# Reading an antibody interface on thioredoxin domain-containing protein 17

The surface this antibody covers is a patchwork of loops, helices and short stretches of strand, rich in charged side chains with a few hydrophobic ones among them. It belongs to thioredoxin domain-containing protein 17 from a protostome, and the binder is an Fv, a pair of heavy-chain and light-chain variable domains.

Target sequence: MASNVSIEGFDQLKSTLEKYDKDKRIFVLFSGSKGKDGHSWCPDCVAAEKPIEEAVKSSLPSNGVFIECFVGDRASWKDTNCPFRTDSQTRLTDIPTLVEWGTPKRLVERELLDTETIKILFEED

Starting antibody: VH: QVQLVQSGAEVKKPGSSVKVSCKASGYTFTNYDTSWVRQAPGQGLEYLGYIDPRLGIANYNDKFKGRVTITADKSTSTAYMELSSLRSEDTAVYYCARGSTRKRSNGIDVWGQGTMVTVSS VL: DVVMTQSPLSLPVTLGQPASISCRSSQSFLFSRGYNTLYWFQQRPGQSPRRLIYKVSKRDSGVPDRFSGSGSGTDFTLKISRVEAEDVGVYYCMQQAFIPSTFGQGTKLEIK

Nothing here is measured in a lab: structures and binding outcomes alike are a model's predictions. Residues are numbered sequentially along each chain, not by an antibody convention. Each trial mutates the working design, the best so far, and is judged against it.

## The CDR3 loops and their neighbours

Trial 1. Light-chain Ile99 rests against target Arg91, and its backbone hydrogen-bonds to target Ser88 and Arg91. What does valine in place of Ile99 do to the strength of the complex?

Prediction: It weakens it. The model finds no reliable pose, so there are no new contacts to read. Valine is only one carbon smaller, which suggests a snug fit for isoleucine.

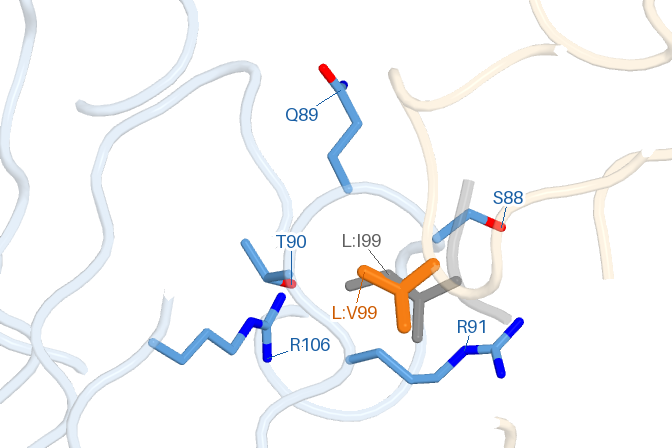
Valine in place of light-chain Ile99 near target Ser88 and Arg91, with the old side chain gray, the new one orange and target residues blue. Here and below, any dashes link polar atoms that lie close in one sampled model; the description keeps to bonds found in a majority of the models.

Trial 2. Heavy-chain Ile57 touches target Glu111, while heavy-chain Arg102 forms a salt bridge with target Asp125 and a hydrogen bond to the backbone of target Glu123. Which way does affinity move with lysine in place of Ile57 and threonine in place of Arg102?

Prediction: It stays about level, and the working design is unchanged. The lysine pairs with target Glu111, and heavy-chain Arg104 with target Glu100. The threonine only grazes target Asp125, which also loses its bond to heavy-chain Lys103. Gains and losses may cancel.

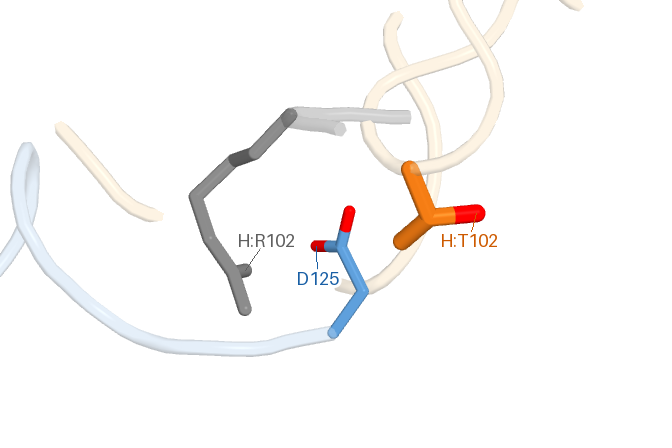
Threonine in place of heavy-chain Arg102 near target Asp125, with the old binder laid onto the new pose.

Trial 3. Light-chain Ile99 still lies along the target loop from Ser88 to Arg91. Should alanine in its place be considered a gain-of-binding mutation?

Prediction: No, it loses a great deal of binding. No dependable pose emerges. Alanine removes more side chain than valine and costs more, so bulk here probably supports the backbone hydrogen bonds.

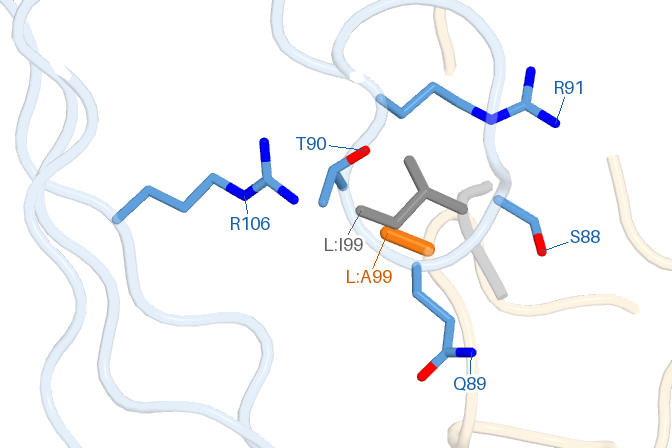
Alanine in place of light-chain Ile99, with target Ser88, Thr90 and Arg91.

Trial 4. Heavy-chain Arg102 holds target Glu123 and Asp125. Light-chain Arg33 bonds to the target backbone at Tyr20, Asp21 and Lys24, and leans on target Ile26 and Trp101. What do glutamine in place of Arg102 and valine in place of Arg33 do to the complex?

Prediction: They weaken it greatly. The model cannot place the antibody with confidence. Losing two anchors together may be too much, though neither mutation can be blamed alone.

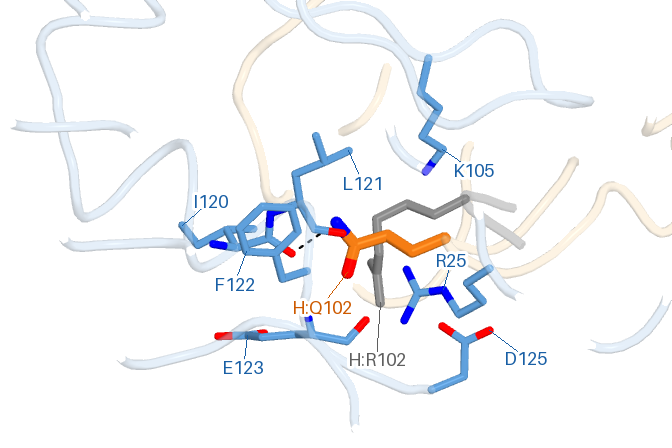
Glutamine in place of heavy-chain Arg102, with target Arg25, Glu123 and Asp125.

Trial 5. Heavy-chain Ser100, in CDR-H3, has no steady contact with the target. Which direction does affinity move with arginine in its place?

Prediction: Upward, and the mutation joins the working design. The arginine finds no steady partner either, and heavy-chain Thr101 and Lys103 lose hydrogen bonds to target Asp125. The contacts do not explain the gain, though attraction to the target's acidic tail is a possibility.

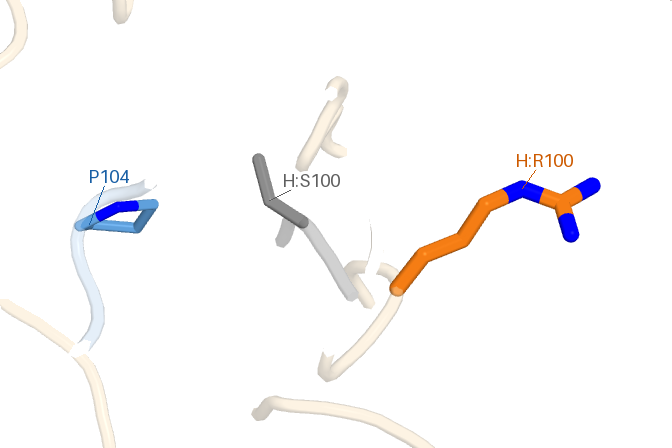
Arginine in place of heavy-chain Ser100, with target Pro104.

Trial 6. Heavy-chain Arg102 now pairs with target Glu123, and light-chain Arg33 contacts target Tyr20, Asp21 and Ile26. Do tyrosine in place of Arg102 and asparagine in place of Arg33 make a gain-of-binding variant?

Prediction: No, binding falls sharply. With two positive charges gone and no trustworthy pose, this trial alone cannot separate the causes.

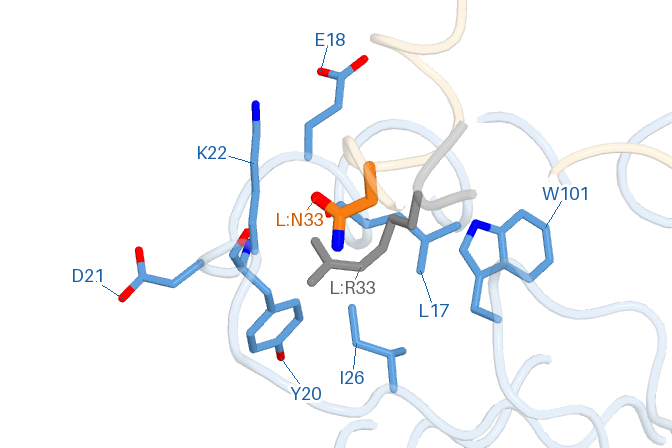
Asparagine in place of light-chain Arg33, with target Tyr20, Asp21 and Ile26.

## Around the target's Pro104 and Lys105

Trial 7. Heavy-chain Asp33, in CDR-H1, forms a salt bridge with target Lys105. What does serine in place of Asp33 do to the strength of the complex?

Prediction: It weakens it. Serine makes no lasting contact, and the missing charge pair is the likely cost.

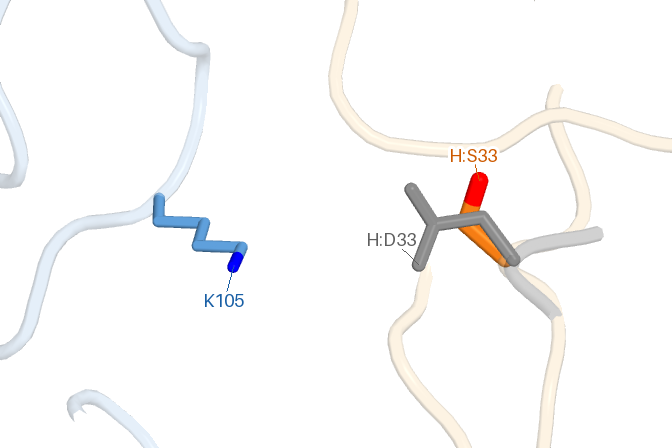
Serine in place of heavy-chain Asp33, with target Lys105.

Trial 8. Heavy-chain Tyr50 lies against target Pro104 and bonds to its backbone. Light-chain Arg33 still reaches target Tyr20, Asp21 and Ile26. Where does affinity go with threonine in place of Tyr50 and asparagine in place of Arg33?

Prediction: Far upward, and both mutations are carried forward. The threonine still touches target Pro104, now joined by heavy-chain Asn59, while the asparagine only brushes the target. Heavy-chain Asn31 reaches target Asp125, and heavy-chain Leu55 reaches target Leu121. Heavy-chain Arg54 leaves target Ile120, and heavy-chain Arg102 loses its salt bridge.

Smaller side chains may let the antibody settle more comfortably, but neither mutation is tested alone. Since the same asparagine appears in trial 6, suspicion there shifts toward heavy-chain Tyr102.

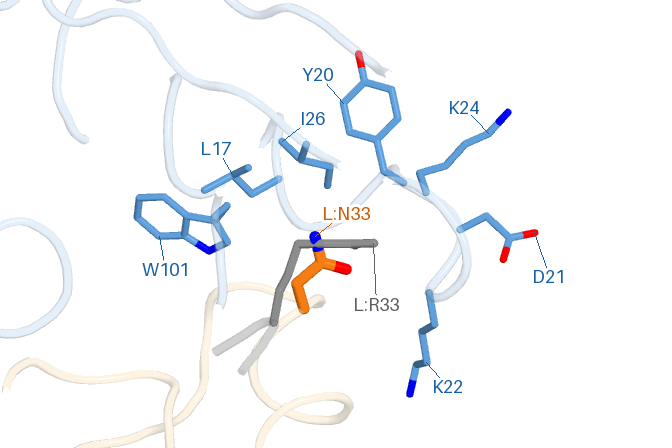
Asparagine in place of light-chain Arg33, with target Asp21, Lys22, Ile26 and Trp101.

Trial 9. Heavy-chain Asp52, in CDR-H2, sits against target Lys105 in a salt bridge. Should leucine in place of Asp52 count as a gain of binding?

Prediction: No, it loses binding heavily. The antibody adopts a different pose, with the leucine just skimming target Thr117. Leucine cannot balance a lysine's charge, and that pairing probably helps position the antibody.

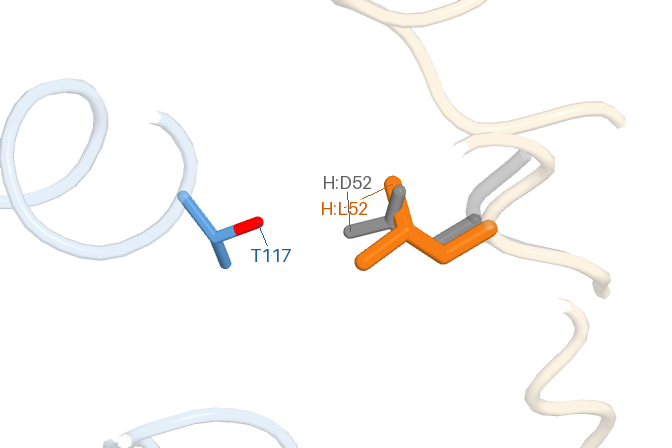
Leucine in place of heavy-chain Asp52 near target Thr117, with the old binder laid onto the new pose.

Trial 10. Light-chain Thr37, in CDR-L1, lightly touches target Gly102. What does tyrosine in place of Thr37 do to the complex?

Prediction: It weakens it. The ring makes fuller contact with target Gly102, but light-chain Ser32 loses its bond to the backbone of target Leu17, and heavy-chain Arg102 leaves target Glu124. The added bulk may nudge other loops out of position.

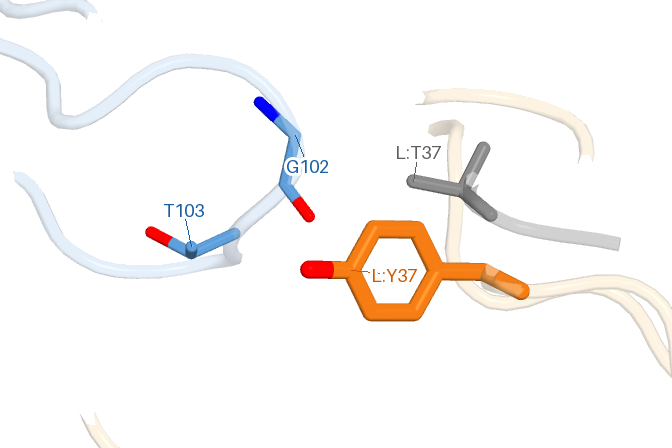
Tyrosine in place of light-chain Thr37, with target Gly102 and Thr103.

## CDR-H3 and the light-chain loops

Trial 11. Heavy-chain Arg102 now lies along target Glu123 to Asp125 and bonds to the backbone of target Ile120, close to the like charges of target Arg25 and Lys105. Light-chain Gln96 grazes target Gly102 and Pro104. Which way does affinity move with tyrosine in place of Arg102 and threonine in place of Gln96?

Prediction: Steeply downward. There is no reliable pose to inspect. Tyrosine may suit the acidic tail poorly, although the threonine could share the blame.

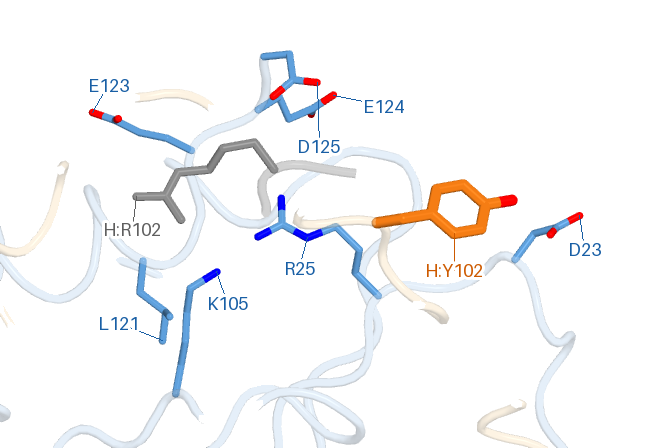
Tyrosine in place of heavy-chain Arg102 near target Glu123, Glu124 and Asp125, with the variant laid onto the earlier design's pose.

Trial 12. Neither heavy-chain Gly99 nor light-chain Gly34 keeps steady contact with the target. Do serine in place of Gly99 and leucine in place of Gly34 make a gain-of-binding variant?

Prediction: Yes, binding improves, and both enter the working design. Neither new residue holds onto the target. Heavy-chain Leu55 gains contact with target Leu107, while light-chain Phe31 and Ser32 lose contacts. Replacing glycines may stiffen the loops, but the contacts offer no clear explanation.

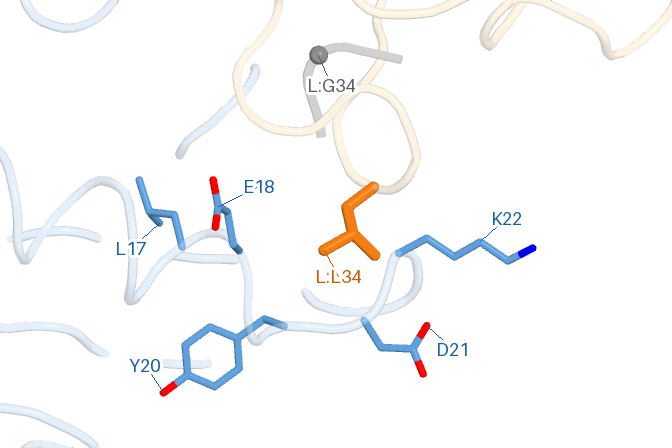
Leucine in place of light-chain Gly34 near target Leu17, Tyr20 and Asp21, with the old binder laid onto the new pose.

Trial 13. Heavy-chain Arg102 follows the acidic tail and bonds to the target backbone at Ile120 and Glu123. Light-chain Phe98 covers target Ser88 and Gln89. What do tryptophan in place of Arg102 and serine in place of Phe98 do to the complex?

Prediction: They weaken it severely. The tryptophan lies against target Arg25 and Lys105 instead of the tail. The serine keeps the same neighbours, but light-chain Ile99 trades its packing against target Thr90 and Arg91 for target Arg106. Either disturbance could be responsible.

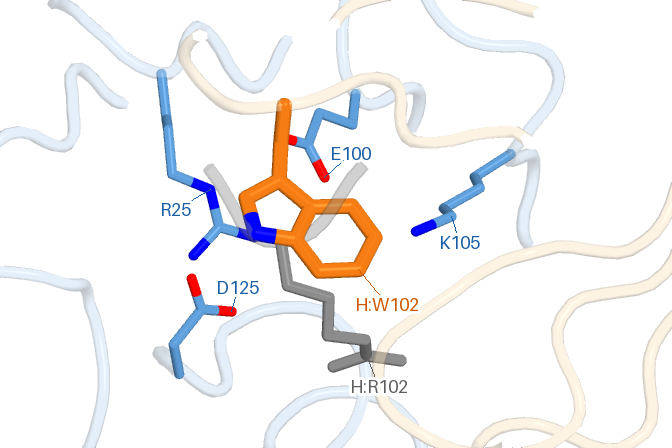
Tryptophan in place of heavy-chain Arg102 near target Arg25, Lys105 and Asp125, with the old binder laid onto the new pose.

## The hydrophobic patch and the polar loops

Trial 14. Heavy-chain Leu55 nestles among target Leu107, Ile120 and Leu121. Which direction does affinity move with tyrosine in place of Leu55?

Prediction: Far downward. The ring keeps target Leu107 and Ile120 but exchanges Leu121 for Thr117. Heavy-chain Thr50 and Asn59 come away from target Pro104, and heavy-chain Arg54 approaches the like charge of target Lys105. Tyrosine seems too large to fit without displacing CDR-H2.

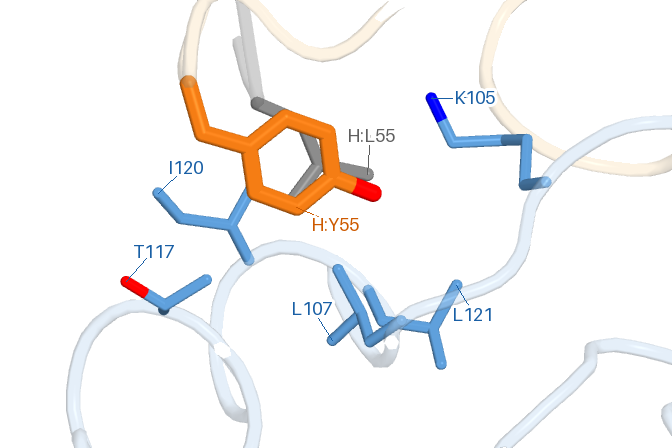
Tyrosine in place of heavy-chain Leu55, with target Leu107, Thr117, Ile120 and Leu121.

Trial 15. Heavy-chain Thr101 hydrogen-bonds to target Lys105, and heavy-chain Arg104 to the backbone of target Lys22. Should valine in place of Thr101 with tyrosine in place of Arg104 be considered a gain of binding?

Prediction: No, much binding is lost. The valine scarcely reaches target Lys105, and the tyrosine rests on target Lys22 and Asp23. Both hydrogen bonds disappear, which plausibly explains the drop, though their shares are unknown.

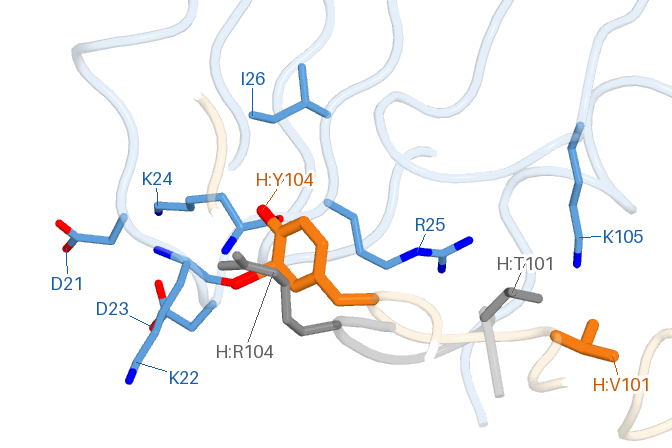
Valine in place of heavy-chain Thr101 and tyrosine in place of heavy-chain Arg104, with target Lys22, Asp23 and Lys105.

Trial 16. Light-chain Asn33 just brushes target Lys22, and light-chain Phe98 lies over target Ser88 and Gln89. What do proline in place of Asn33 and arginine in place of Phe98 do to the strength of the complex?

Prediction: They weaken it greatly. The proline touches target Leu17, and the arginine adds a salt bridge to target Asp87 and a hydrogen bond to target Ser88, while heavy-chain Arg102 leaves target Glu124. These contacts do not account for so large a loss; proline may strain its loop.

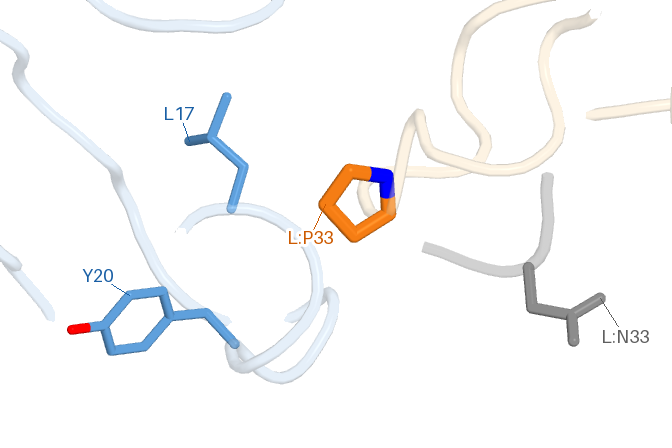
Proline in place of light-chain Asn33 near target Leu17 and Tyr20, with the old binder laid onto the new pose.

## The whole interface

The best design is the one from trial 12, with a confidently modelled interface and far better predicted binding than the start. Its mutations give it heavy-chain Thr50, Ser99 and Arg100, and light-chain Asn33 and Leu34.

Final antibody: VH: QVQLVQSGAEVKKPGSSVKVSCKASGYTFTNYDTSWVRQAPGQGLEYLGTIDPRLGIANYNDKFKGRVTITADKSTSTAYMELSSLRSEDTAVYYCARSRTRKRSNGIDVWGQGTMVTVSS VL: DVVMTQSPLSLPVTLGQPASISCRSSQSFLFSNLYNTLYWFQQRPGQSPRRLIYKVSKRDSGVPDRFSGSGSGTDFTLKISRVEAEDVGVYYCMQQAFIPSTFGQGTKLEIK

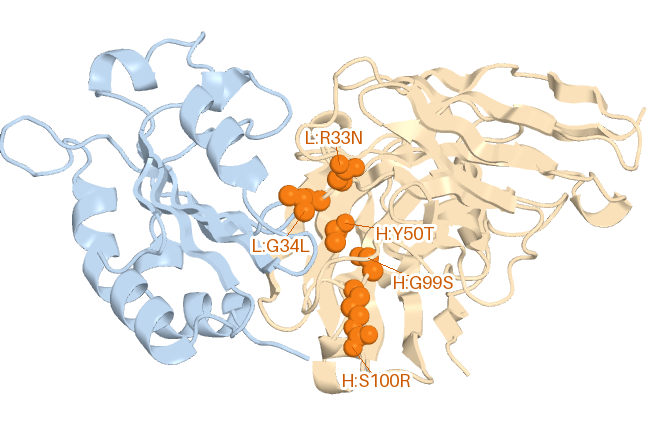
The final complex, with the target pale blue, the binder pale orange and side chains that differ from the start as orange spheres.

The predictions favor surrounding target Lys105 with aspartates at heavy-chain 33 and 52, probably helped by the hydroxyl of heavy-chain Thr101. The target's acidic tail suits arginines: in the final model, heavy-chain Arg54 pairs with target Glu123, heavy-chain Arg100 pairs with target Asp125, and heavy-chain Arg102 lies alongside. Replacing that last arginine never improves predicted binding, though it is always changed with another residue and one such pair is neutral.

Hydrophobic contacts appear sensitive to size. The predictions prefer leucine to tyrosine at heavy-chain 55, against target Leu107, Ile120 and Leu121, and isoleucine to smaller residues at light-chain 99, beside target Arg91. They also favor two pairs whose members are not tested alone: heavy-chain Thr50 with light-chain Asn33, and heavy-chain Ser99 with light-chain Leu34.

On this computed evidence, avoid removing the acids around target Lys105, trimming light-chain Ile99, or introducing large aromatic rings at the positions tried here.